Q: The target is a polyketide cyclase from a Bacteroidota bacterium: MKKDINQKWFFDHTPDKVWDYLTDPKLIAEWLMESDFQPVVGHEFKFTGSGDNCIYDGIAYCKVLDVDPFKHVSYSWRTGPGNGVITVHSVVSWTLTAKDNGTELELSHTGFTDIKDADAHREGWTQLGERFVNRLNEVYQNETTNT

The starting antibody Fv, numbered sequentially along each chain: VH: DVQLQESGPSLVKPSQTLSLTCSVTGDSISSDFWSWIRKFPGNRLEYMGFVSNDGSTYYNPSLKSRISITRDTSKNQYYLDLNSVTTEDTATYYCANGGLEYWGQGTLVTVSA VL: DIVLTQSPATLSVTPGNSVSLSCRASQSVTPYLHWYQQKSHESPRLLIKYISHLESGIPSRFSGSGSGTDFTLSINSVETEDFGMYFCQQSKERPYTFGGGTKLEIK

Predicted complex (target, then binder):
């Protein structure tokens, strides 16, 4: 089992639409988690979810590392059992590539030292990716259908 | 506290490869993006490129295929190689993180016959 | 490449007076415009990121403003330690580019 997570998703939507769902906290919350994200390098923020896990307290502590508008955004992803304790240090990176009539989105989540932590996140990203694609399909079906 | 320190030769002959090392302390190089910047005589700054947290790279097109930025995570170091140098590559070379928040002290490299 | 033009090239000021340094971009860079100070024999030091966000540890006499293509770094009541070079930098598009600098010197 690899400790690095690399996943690709394909959207029949433009990079600017996919970008909005990576960088607008209201849109991020529709598929991922509540956050105070801003696309500002050095900005510290949190993802907060509903989860009861003795290893994870449902909070990811993040710092924005890179922003290339409509092409790339990355941030640190630090998690732990709670009470301010951090035991997992990782980085999430999103890369957008225009493809024909849509967007290829690549997730890279790296820095795990324990494969059990990597496997738990990999499983979560697989499910979240399905939610993300379904959410965008639902939104843009209503906007693109001939009525 | 994040600290960066450049090291390498101060004199390089034309047509050779300029090779520099940046040593990083206080953070893992797998936790950020890491850049090279140079300052020419006359105070002109040029962004050269970066290596990311996962080893992917970006290079300024002005340097074309002459530039290579690599890393060694076990040493917590990253490197600049600039091929086929000329006297116009004489500059002070800086390492910095991706957000250009933390800078090394810089190292002057002179390209001279 | 996005060209950043700084003016004036040199600015002479008596300590205690206030100054404004200009940076003009060849196309809109809002909000991806940052300011650095470089004193003699030192590395660049980040002062302000994203037009107006003052970095931790930077004195409040420094401020930034502007939008679109026109940006200003202001120093209220210049102190002797403020003399040196000032550069603007854009991160809107790669390659990132710097302005040519303004030298702030004692009058």
């Amino acid at each position: 089992m690899k400790k690095d997570i690399n996943q690709k998703w394909f959207f029949d939507h433009t990079p600017d639409k996919v970008w909005d769902y990576l960088t607008d906290p209201k849109l991020i919350a529709e598929w991922l988690m509540e956050s105070d994200f801003q696309p500002v390098v050095g900005h510290e923020f949190k993802f907060t979810g509903s989860g009861d896990n003795c290893i994870y307290d449902g909070i990811a502590y993040c710092k924005v590392l890179d922003v290339d508008p409509f092409k790339h955004v990355s941030y640190s992803w630090r998690t732990g059992p709670g009470n301010g304790v951090i035991t997992v240090h990782s980085v999430v990176s999103w890369t957008l590539t225009a493809k024909d009539n849509g967007t290829e989105l690549e997730l890279s989540h790296t820095g795990f030292t324990d494969i059990k932590d990597a496997d738990a996140h990999r499983e979560g990203w697989t499910q979240l990716g399905e939610r993300f694609v379904n959410r965008l399909n639902e939104v843009y079906q209503n906007e693109t259908t001939n009525t | 506290d994040v600290q960066l320190q450049e090291s390498g030769p101060s004199l390089v002959k034309p047509s050779q490869t300029l090779s520099l090392t940046c040593s990083v302390t206080g953070d893992s190089i797998s936790s950020d993006f890491w850049s090279w910047i140079r300052k020419f005589p006359g105070n002109r700054l040029e962004y050269m490129g970066f290596v990311s947290n996962d080893g992917s790279t970006y290079y300024n097109p002005s340097l074309k295929s002459r530039i290579s930025i690599t890393r060694d995570t076990s040493k917590n170091q990253y490197y600049l190689d600039l091929n086929s140098v000329t006297t116009e590559d004489t500059a002070t070379y800086y390492c910095a993180n991706g957000g250009l928040e933390y800078w090394g002290q810089g190292t002057l490299v002179t390209v001279s016959a | 490449d996005i060209v950043l033009t700084q003016s004036p090239a040199t600015l002479s000021v008596t300590p205690g007076n206030s100054v404004s340094l200009s940076c003009r971009a060849s196309q809109s860079v809002t909000p991806y415009l940052h300011w650095y100070q470089q004193k003699s024999h030192e590395s660049p030091r980040l002062l302000i990121k994203y037009i107006s966000h003052l970095e931790s540890g930077i004195p409040s006499r420094f401020s930034g403003s502007g939008s679109g293509t026109d940006f200003t770094l202001s120093i209220n009541s210049v102190e002797t330690e403020d003399f040196g070079m000032y550069f603007c930098q854009q991160s809107k598009e790669r390659p990132y580019t710097f302005g040519g600098g303004t030298k702030l010197e004692i009058k």

A: All structures and binding effects here are predicted by computation, not measured in a laboratory.

Q: VL Tyr50, in CDR-L2, rests on target Val40 and hydrogen-bonds to the backbone of target Val41. Would VL Tyr50→Phe make a poorer binder?

A: Yes, a far poorer one is predicted, with no reliable placement on the target. Phenylalanine keeps the ring but lacks the hydroxyl, so the starting design may depend on that hydrogen bond.

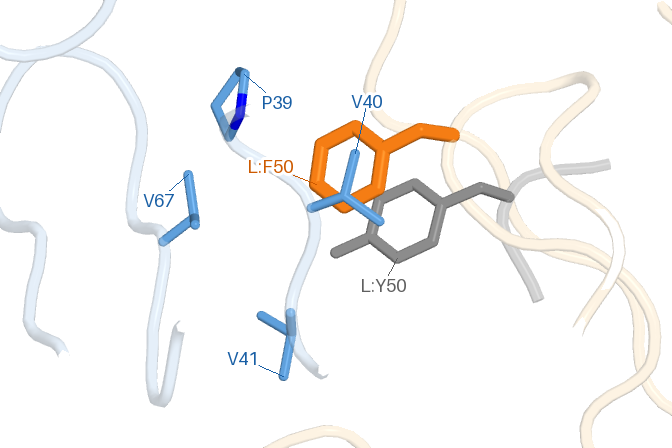
VL Tyr50→Phe beside target Pro39, Val40, Val41 and Val67, with the old side chain gray, the new one orange and the target blue. These views use one predicted model apiece and draw its polar contacts as dashes; a bond that most other predictions lack is treated as absent in the text.

Q: VH Gly99, in CDR-H3, grazes target Val41. What happens to binding with VH Gly99→Asn?

A: It likely falls sharply, and no convincing complex emerges. There may be no room for a side chain, or the loop may need glycine's flexibility.

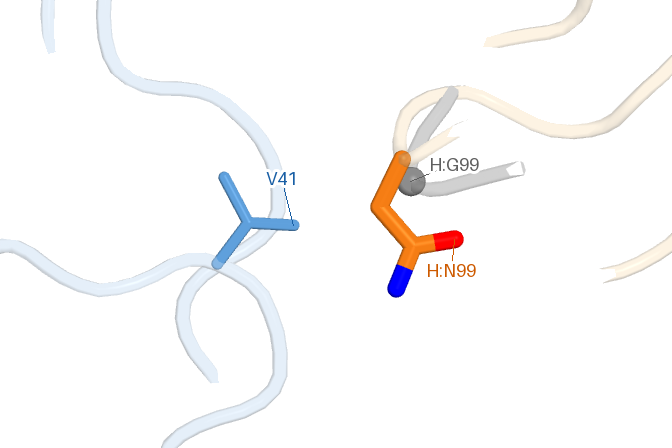
VH Gly99→Asn beside target Val41.

Q: VL Tyr32, in CDR-L1, lies against target Pro69, while VL Tyr50 holds target Val40 and Val41. VL Tyr32→Met + Tyr50→Val: good idea or bad?

A: Bad; predicted binding drops steeply and the pose becomes uncertain. Removing both rings may cost too much contact at once, though their shares cannot be separated.

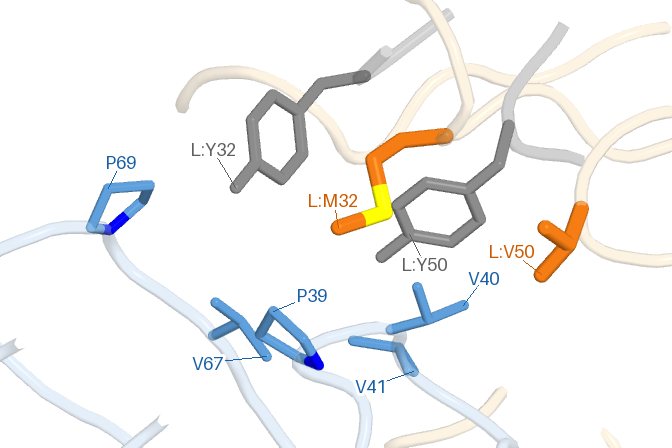
VL Tyr32→Met + Tyr50→Val near target Val40, Val41 and Pro69.

Q: VH Ser30, in CDR-H1, brushes target Val91, and VH Asn53, in CDR-H2, packs against it. What would VH Ser30→Pro + Asn53→Ser do?

A: Binding would probably weaken greatly, with no dependable pose. Proline could distort its loop, or the smaller serine could lose packing.

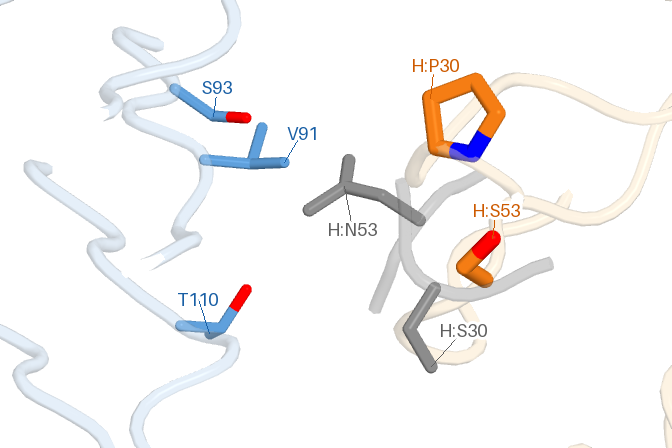
VH Ser30→Pro + Asn53→Ser, overlaid on the earlier pose, near target Val91, Ser93 and Thr110.

Q: VH Ser31 grazes target Leu65, VH Glu101 in CDR-H3 forms a salt bridge with target Lys63, and VL Lys92 in CDR-L3 skims target Pro69. Is VH Ser31→Ile + VH Glu101→Gln + VL Lys92→Met stronger or weaker than the baseline?

A: Neither; it is predicted to be about on par, so the baseline stays. The salt bridge goes and the isoleucine makes only light contact, but VL Met92 packs against target Pro69 and VL Tyr32 gains target Val67. Gains and losses may cancel.

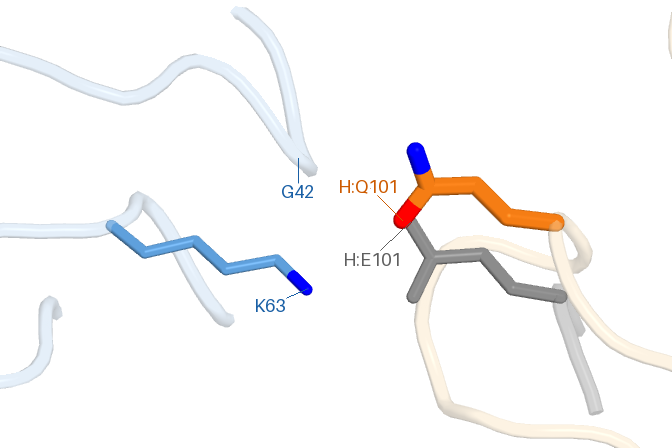
VH Glu101→Gln near target Gly42 and Lys63.

Q: VL His53, in CDR-L2, has no lasting target contact. Would VL His53→Met make a poorer binder?

A: No, a better one is predicted, and it becomes the baseline. Methionine settles against target Val40, its flexible, nonpolar side chain apparently suiting that hydrophobic loop residue.

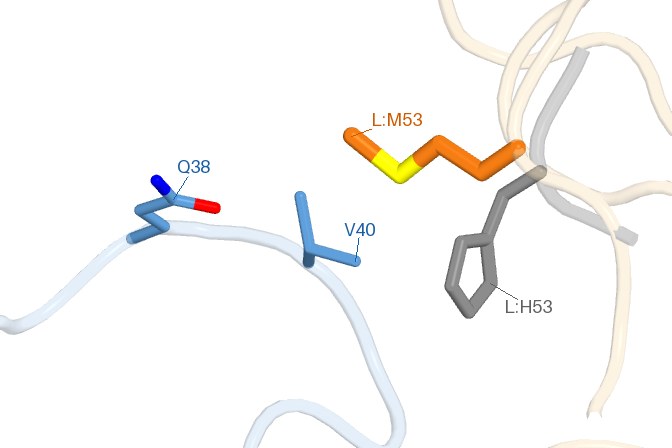
VL His53→Met near target Gln38 and Val40.

Q: VH Asp32, in CDR-H1, lightly touches target Leu65. What happens with VH Asp32→Thr?

A: Binding likely goes far down, with no trustworthy pose. So faint a contact doesn't explain this; aspartate's charge or its influence on loop shape may matter.

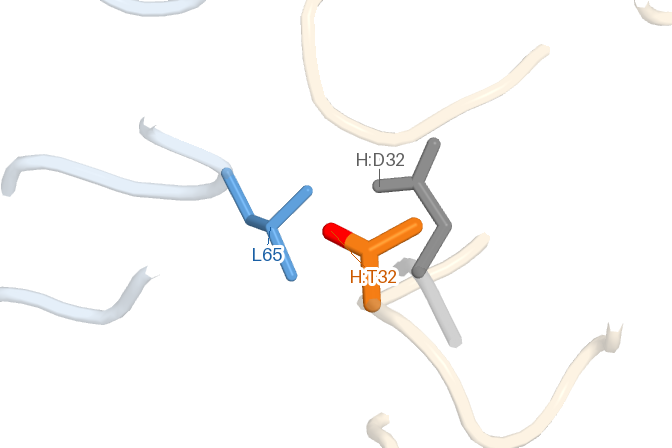
VH Asp32→Thr, overlaid on the earlier pose, beside target Leu65.

Q: VH Phe33, in CDR-H1, packs against target Asp66, while VH Asp32 and Gly99 graze target Leu65 and Val41 respectively. VH Asp32→Glu + Phe33→Tyr + Gly99→Arg: good idea or bad?

A: Bad; expected affinity plunges and the binder finds no clear position. All three residues grow, so crowding is plausible. Replacing the glycine, already costly with asparagine, might suffice.

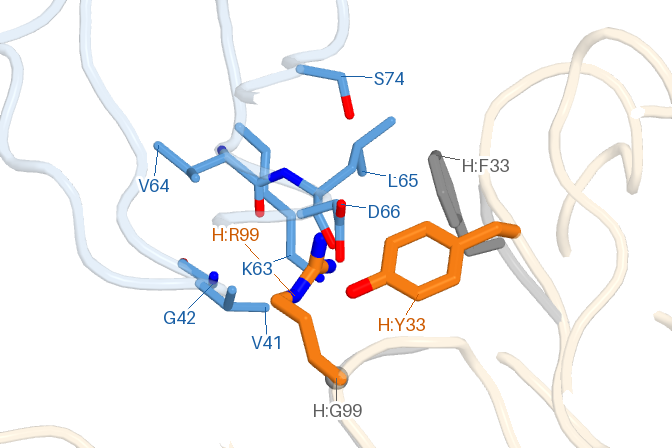
VH Phe33→Tyr + Gly99→Arg, overlaid on the earlier pose, near target Val41, Lys63, Leu65 and Asp66.

Q: VL Arg94, in CDR-L3, forms salt bridges with target Asp66 and Asp68. VH Phe33 also meets that Asp66, and VL Tyr50 holds target Val40 and Val41. What would VH Phe33→Val + VL Tyr50→Thr + VL Arg94→Lys do?

A: Binding would probably weaken greatly, leaving the pose unresolved. Two rings vanish, and lysine may span two carboxylates less well than arginine's broad tip. No single change can be blamed.

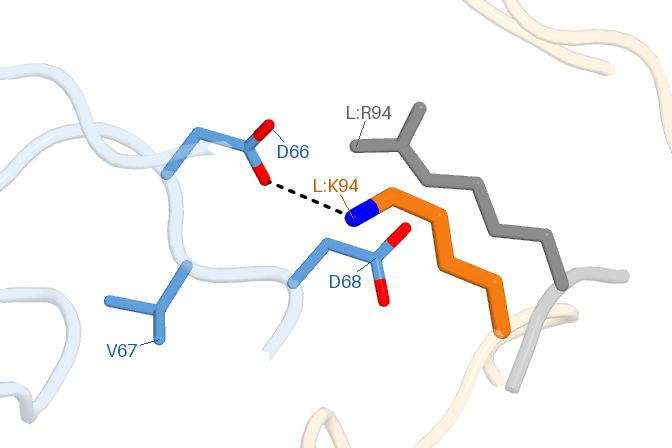
VL Arg94→Lys near target Asp66, Val67 and Asp68.

Q: VH Asn53 now packs against target Val91 and hydrogen-bonds to target Thr110, while VL Lys92 skims target Asp68 and Pro69. Is VH Asn53→Thr + VL Lys92→Met stronger or weaker?

A: Stronger, as predicted, and both changes join the baseline. Threonine keeps the packing without the hydrogen bond, and methionine lies against target Pro69. VH Phe33 gains target Leu65, and VL Tyr32 gains target Val67. Better nonpolar contact probably helps, though neither change is isolated.

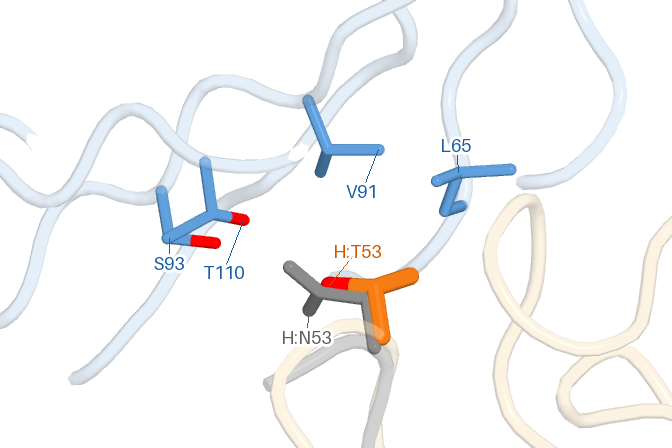
VH Asn53→Thr near target Leu65, Val91, Ser93 and Thr110.

Q: VH Gly98 in CDR-H3, VL Pro31 in CDR-L1 and VL Ile51 in CDR-L2 all lack stable target contacts. Would VH Gly98→His + VL Pro31→Met + VL Ile51→Val make a poorer binder?

A: No, a better one is expected, and all three carry forward. Histidine packs against and hydrogen-bonds to target Asp66, methionine brushes target Pro39, and valine stays clear. VH Asp32 gains a salt bridge with target Lys63, while VL Lys49 loses a hydrogen bond to the target Val41 backbone. The new polar pairings plausibly help, but the credit belongs to the set.

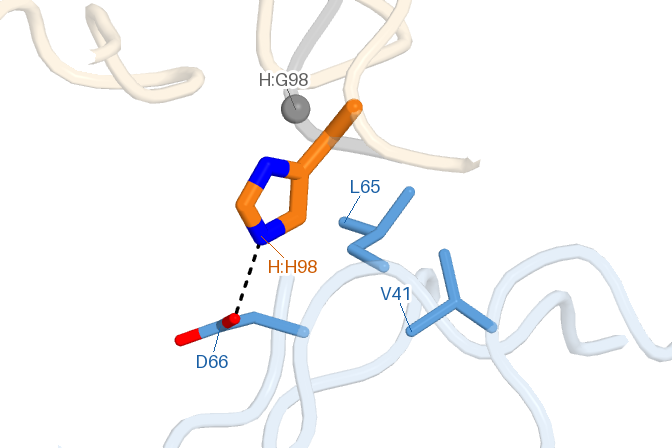
VH Gly98→His near target Val41, Leu65 and Asp66.

Q: VH Phe33 covers target Leu65 and Asp66, VH Glu101 now just grazes target Val41, and VL Met53 rests on target Val40. What happens with VH Phe33→Lys + VH Glu101→Lys + VL Met53→Val?

A: Binding likely drops sharply, with no credible complex. Lost nonpolar packing or added positive charge near target Lys63 could be responsible.

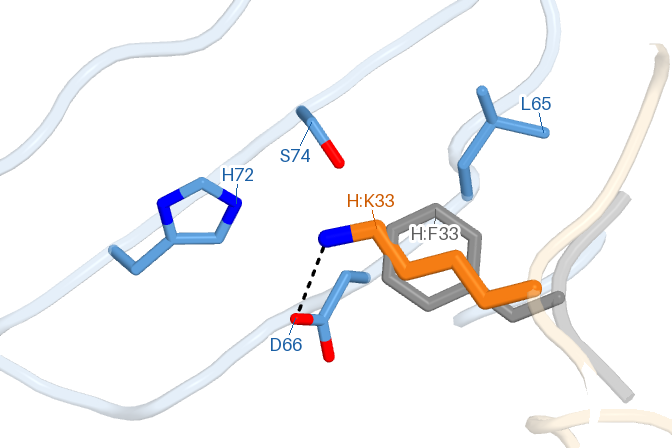
VH Phe33→Lys near target Leu65, Asp66, His72 and Ser74.

Q: In CDR-H1, VH Asp27 and Ser31 both brush target Lys63, and the serine also skims target Leu65. VH Asp27→Pro + Ser31→Asn: good idea or bad?

A: Neither, really. Predicted binding holds steady and the baseline stays. Proline makes no lasting contact and asparagine only skims target Leu65, suggesting these peripheral contacts matter little.

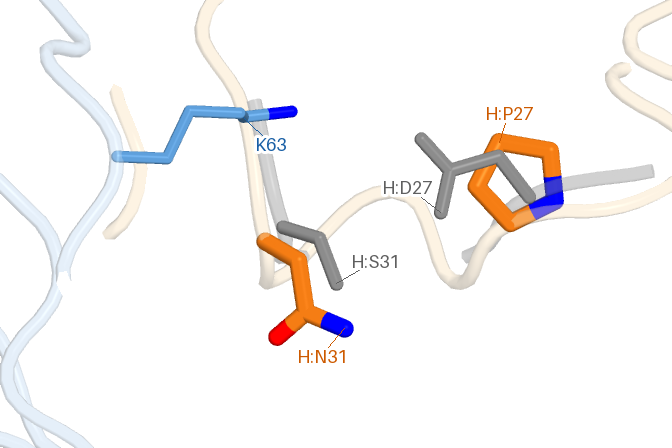
VH Asp27→Pro + Ser31→Asn near target Lys63.

Q: VH Glu101 grazes target Val41, VL Tyr50 still holds target Val40 and Val41, and VL Tyr96 in CDR-L3 brushes target Asp66 and Val67. What would VH Glu101→Val + VL Tyr50→Val + VL Tyr96→Trp do?

A: Probably little at all, so none is kept. VH Val101 and VL Trp96 lose touch with the target, and VL Tyr32 loses target Val67. VL Val50 gives up the hydrogen bond but still packs against target Val40, joined by VL Lys49. Contacts gained since the start may make the tyrosine dispensable here.

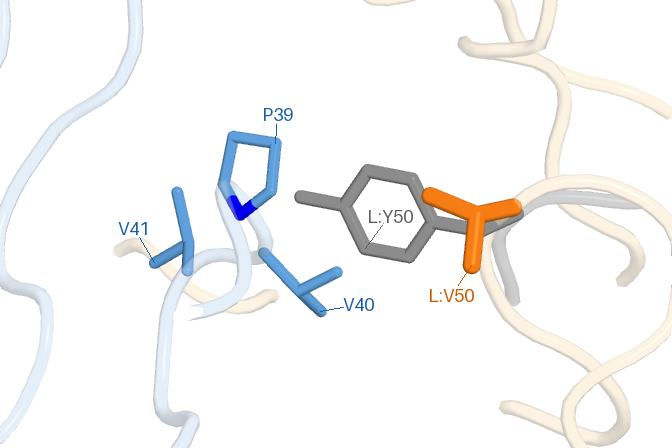
VL Tyr50→Val near target Pro39, Val40 and Val41.

Q: VH Thr53 now only brushes target Leu65 and Val91, VH Gly99 grazes target Val41, and VL Ser91 in CDR-L3 skims target Val67 and Pro69. Is VH Thr53→Trp + VH Gly99→Trp + VL Ser91→Val stronger or weaker?

A: Far weaker by prediction, with no settled pose. The tryptophans may be too bulky, and every variant replacing VH Gly99 fares similarly.

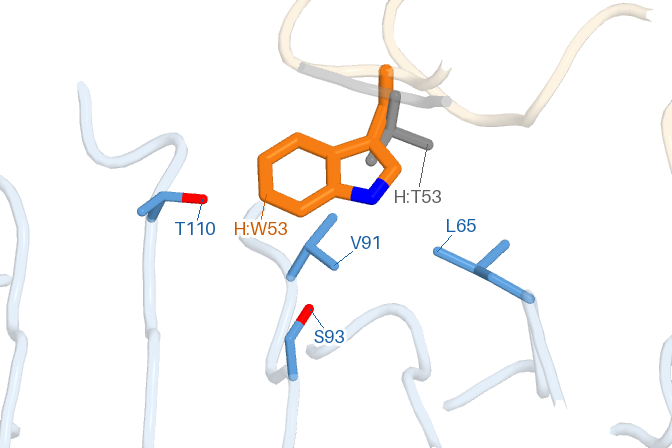
VH Thr53→Trp near target Leu65, Val91, Ser93 and Thr110.

Q: Which design is best overall?

A: The one combining VH Asn53→Thr + Gly98→His with VL Pro31→Met + Ile51→Val + His53→Met + Lys92→Met. It is predicted to bind far better than the start, with a confidently modelled interface.

Its sequence: VH: DVQLQESGPSLVKPSQTLSLTCSVTGDSISSDFWSWIRKFPGNRLEYMGFVSTDGSTYYNPSLKSRISITRDTSKNQYYLDLNSVTTEDTATYYCANHGLEYWGQGTLVTVSA VL: DIVLTQSPATLSVTPGNSVSLSCRASQSVTMYLHWYQQKSHESPRLLIKYVSMLESGIPSRFSGSGSGTDFTLSINSVETEDFGMYFCQQSMERPYTFGGGTKLEIK

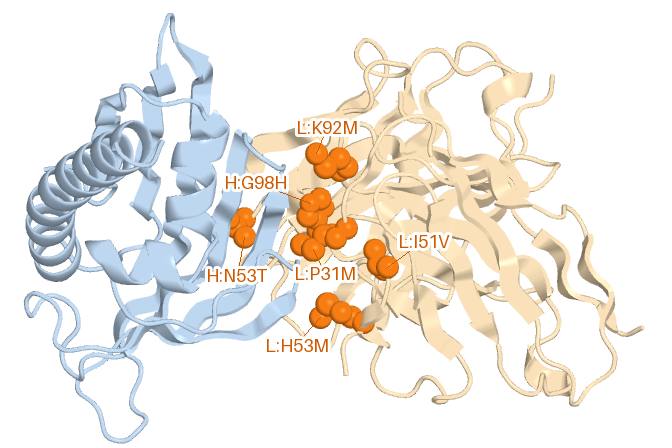
The final complex, with the target pale blue, the binder pale orange and the changed side chains as orange spheres.

Q: What does this target want from a binder?

A: The predictions favor complementary polar partners along its strand: VH Asp32 for target Lys63, VH His98 for target Asp66, and VL Arg94 for target Asp66 and Asp68. They also favor aromatic and nonpolar packing: VH Phe33 on target Leu65 and Asp66, VL Tyr32 on target Val67 and Pro69, VL Met92 on target Pro69 and Phe70, and VL Tyr50 and Met53 on target Val40. VL Tyr50 also bonds to the target Val41 backbone, which seems to matter most in the starting design.

VH positions 27, 31 and 101 appear more forgiving. The predictions argue against replacing VH Gly99 or Asp32, despite their initially faint contacts, and against removing several packing side chains together.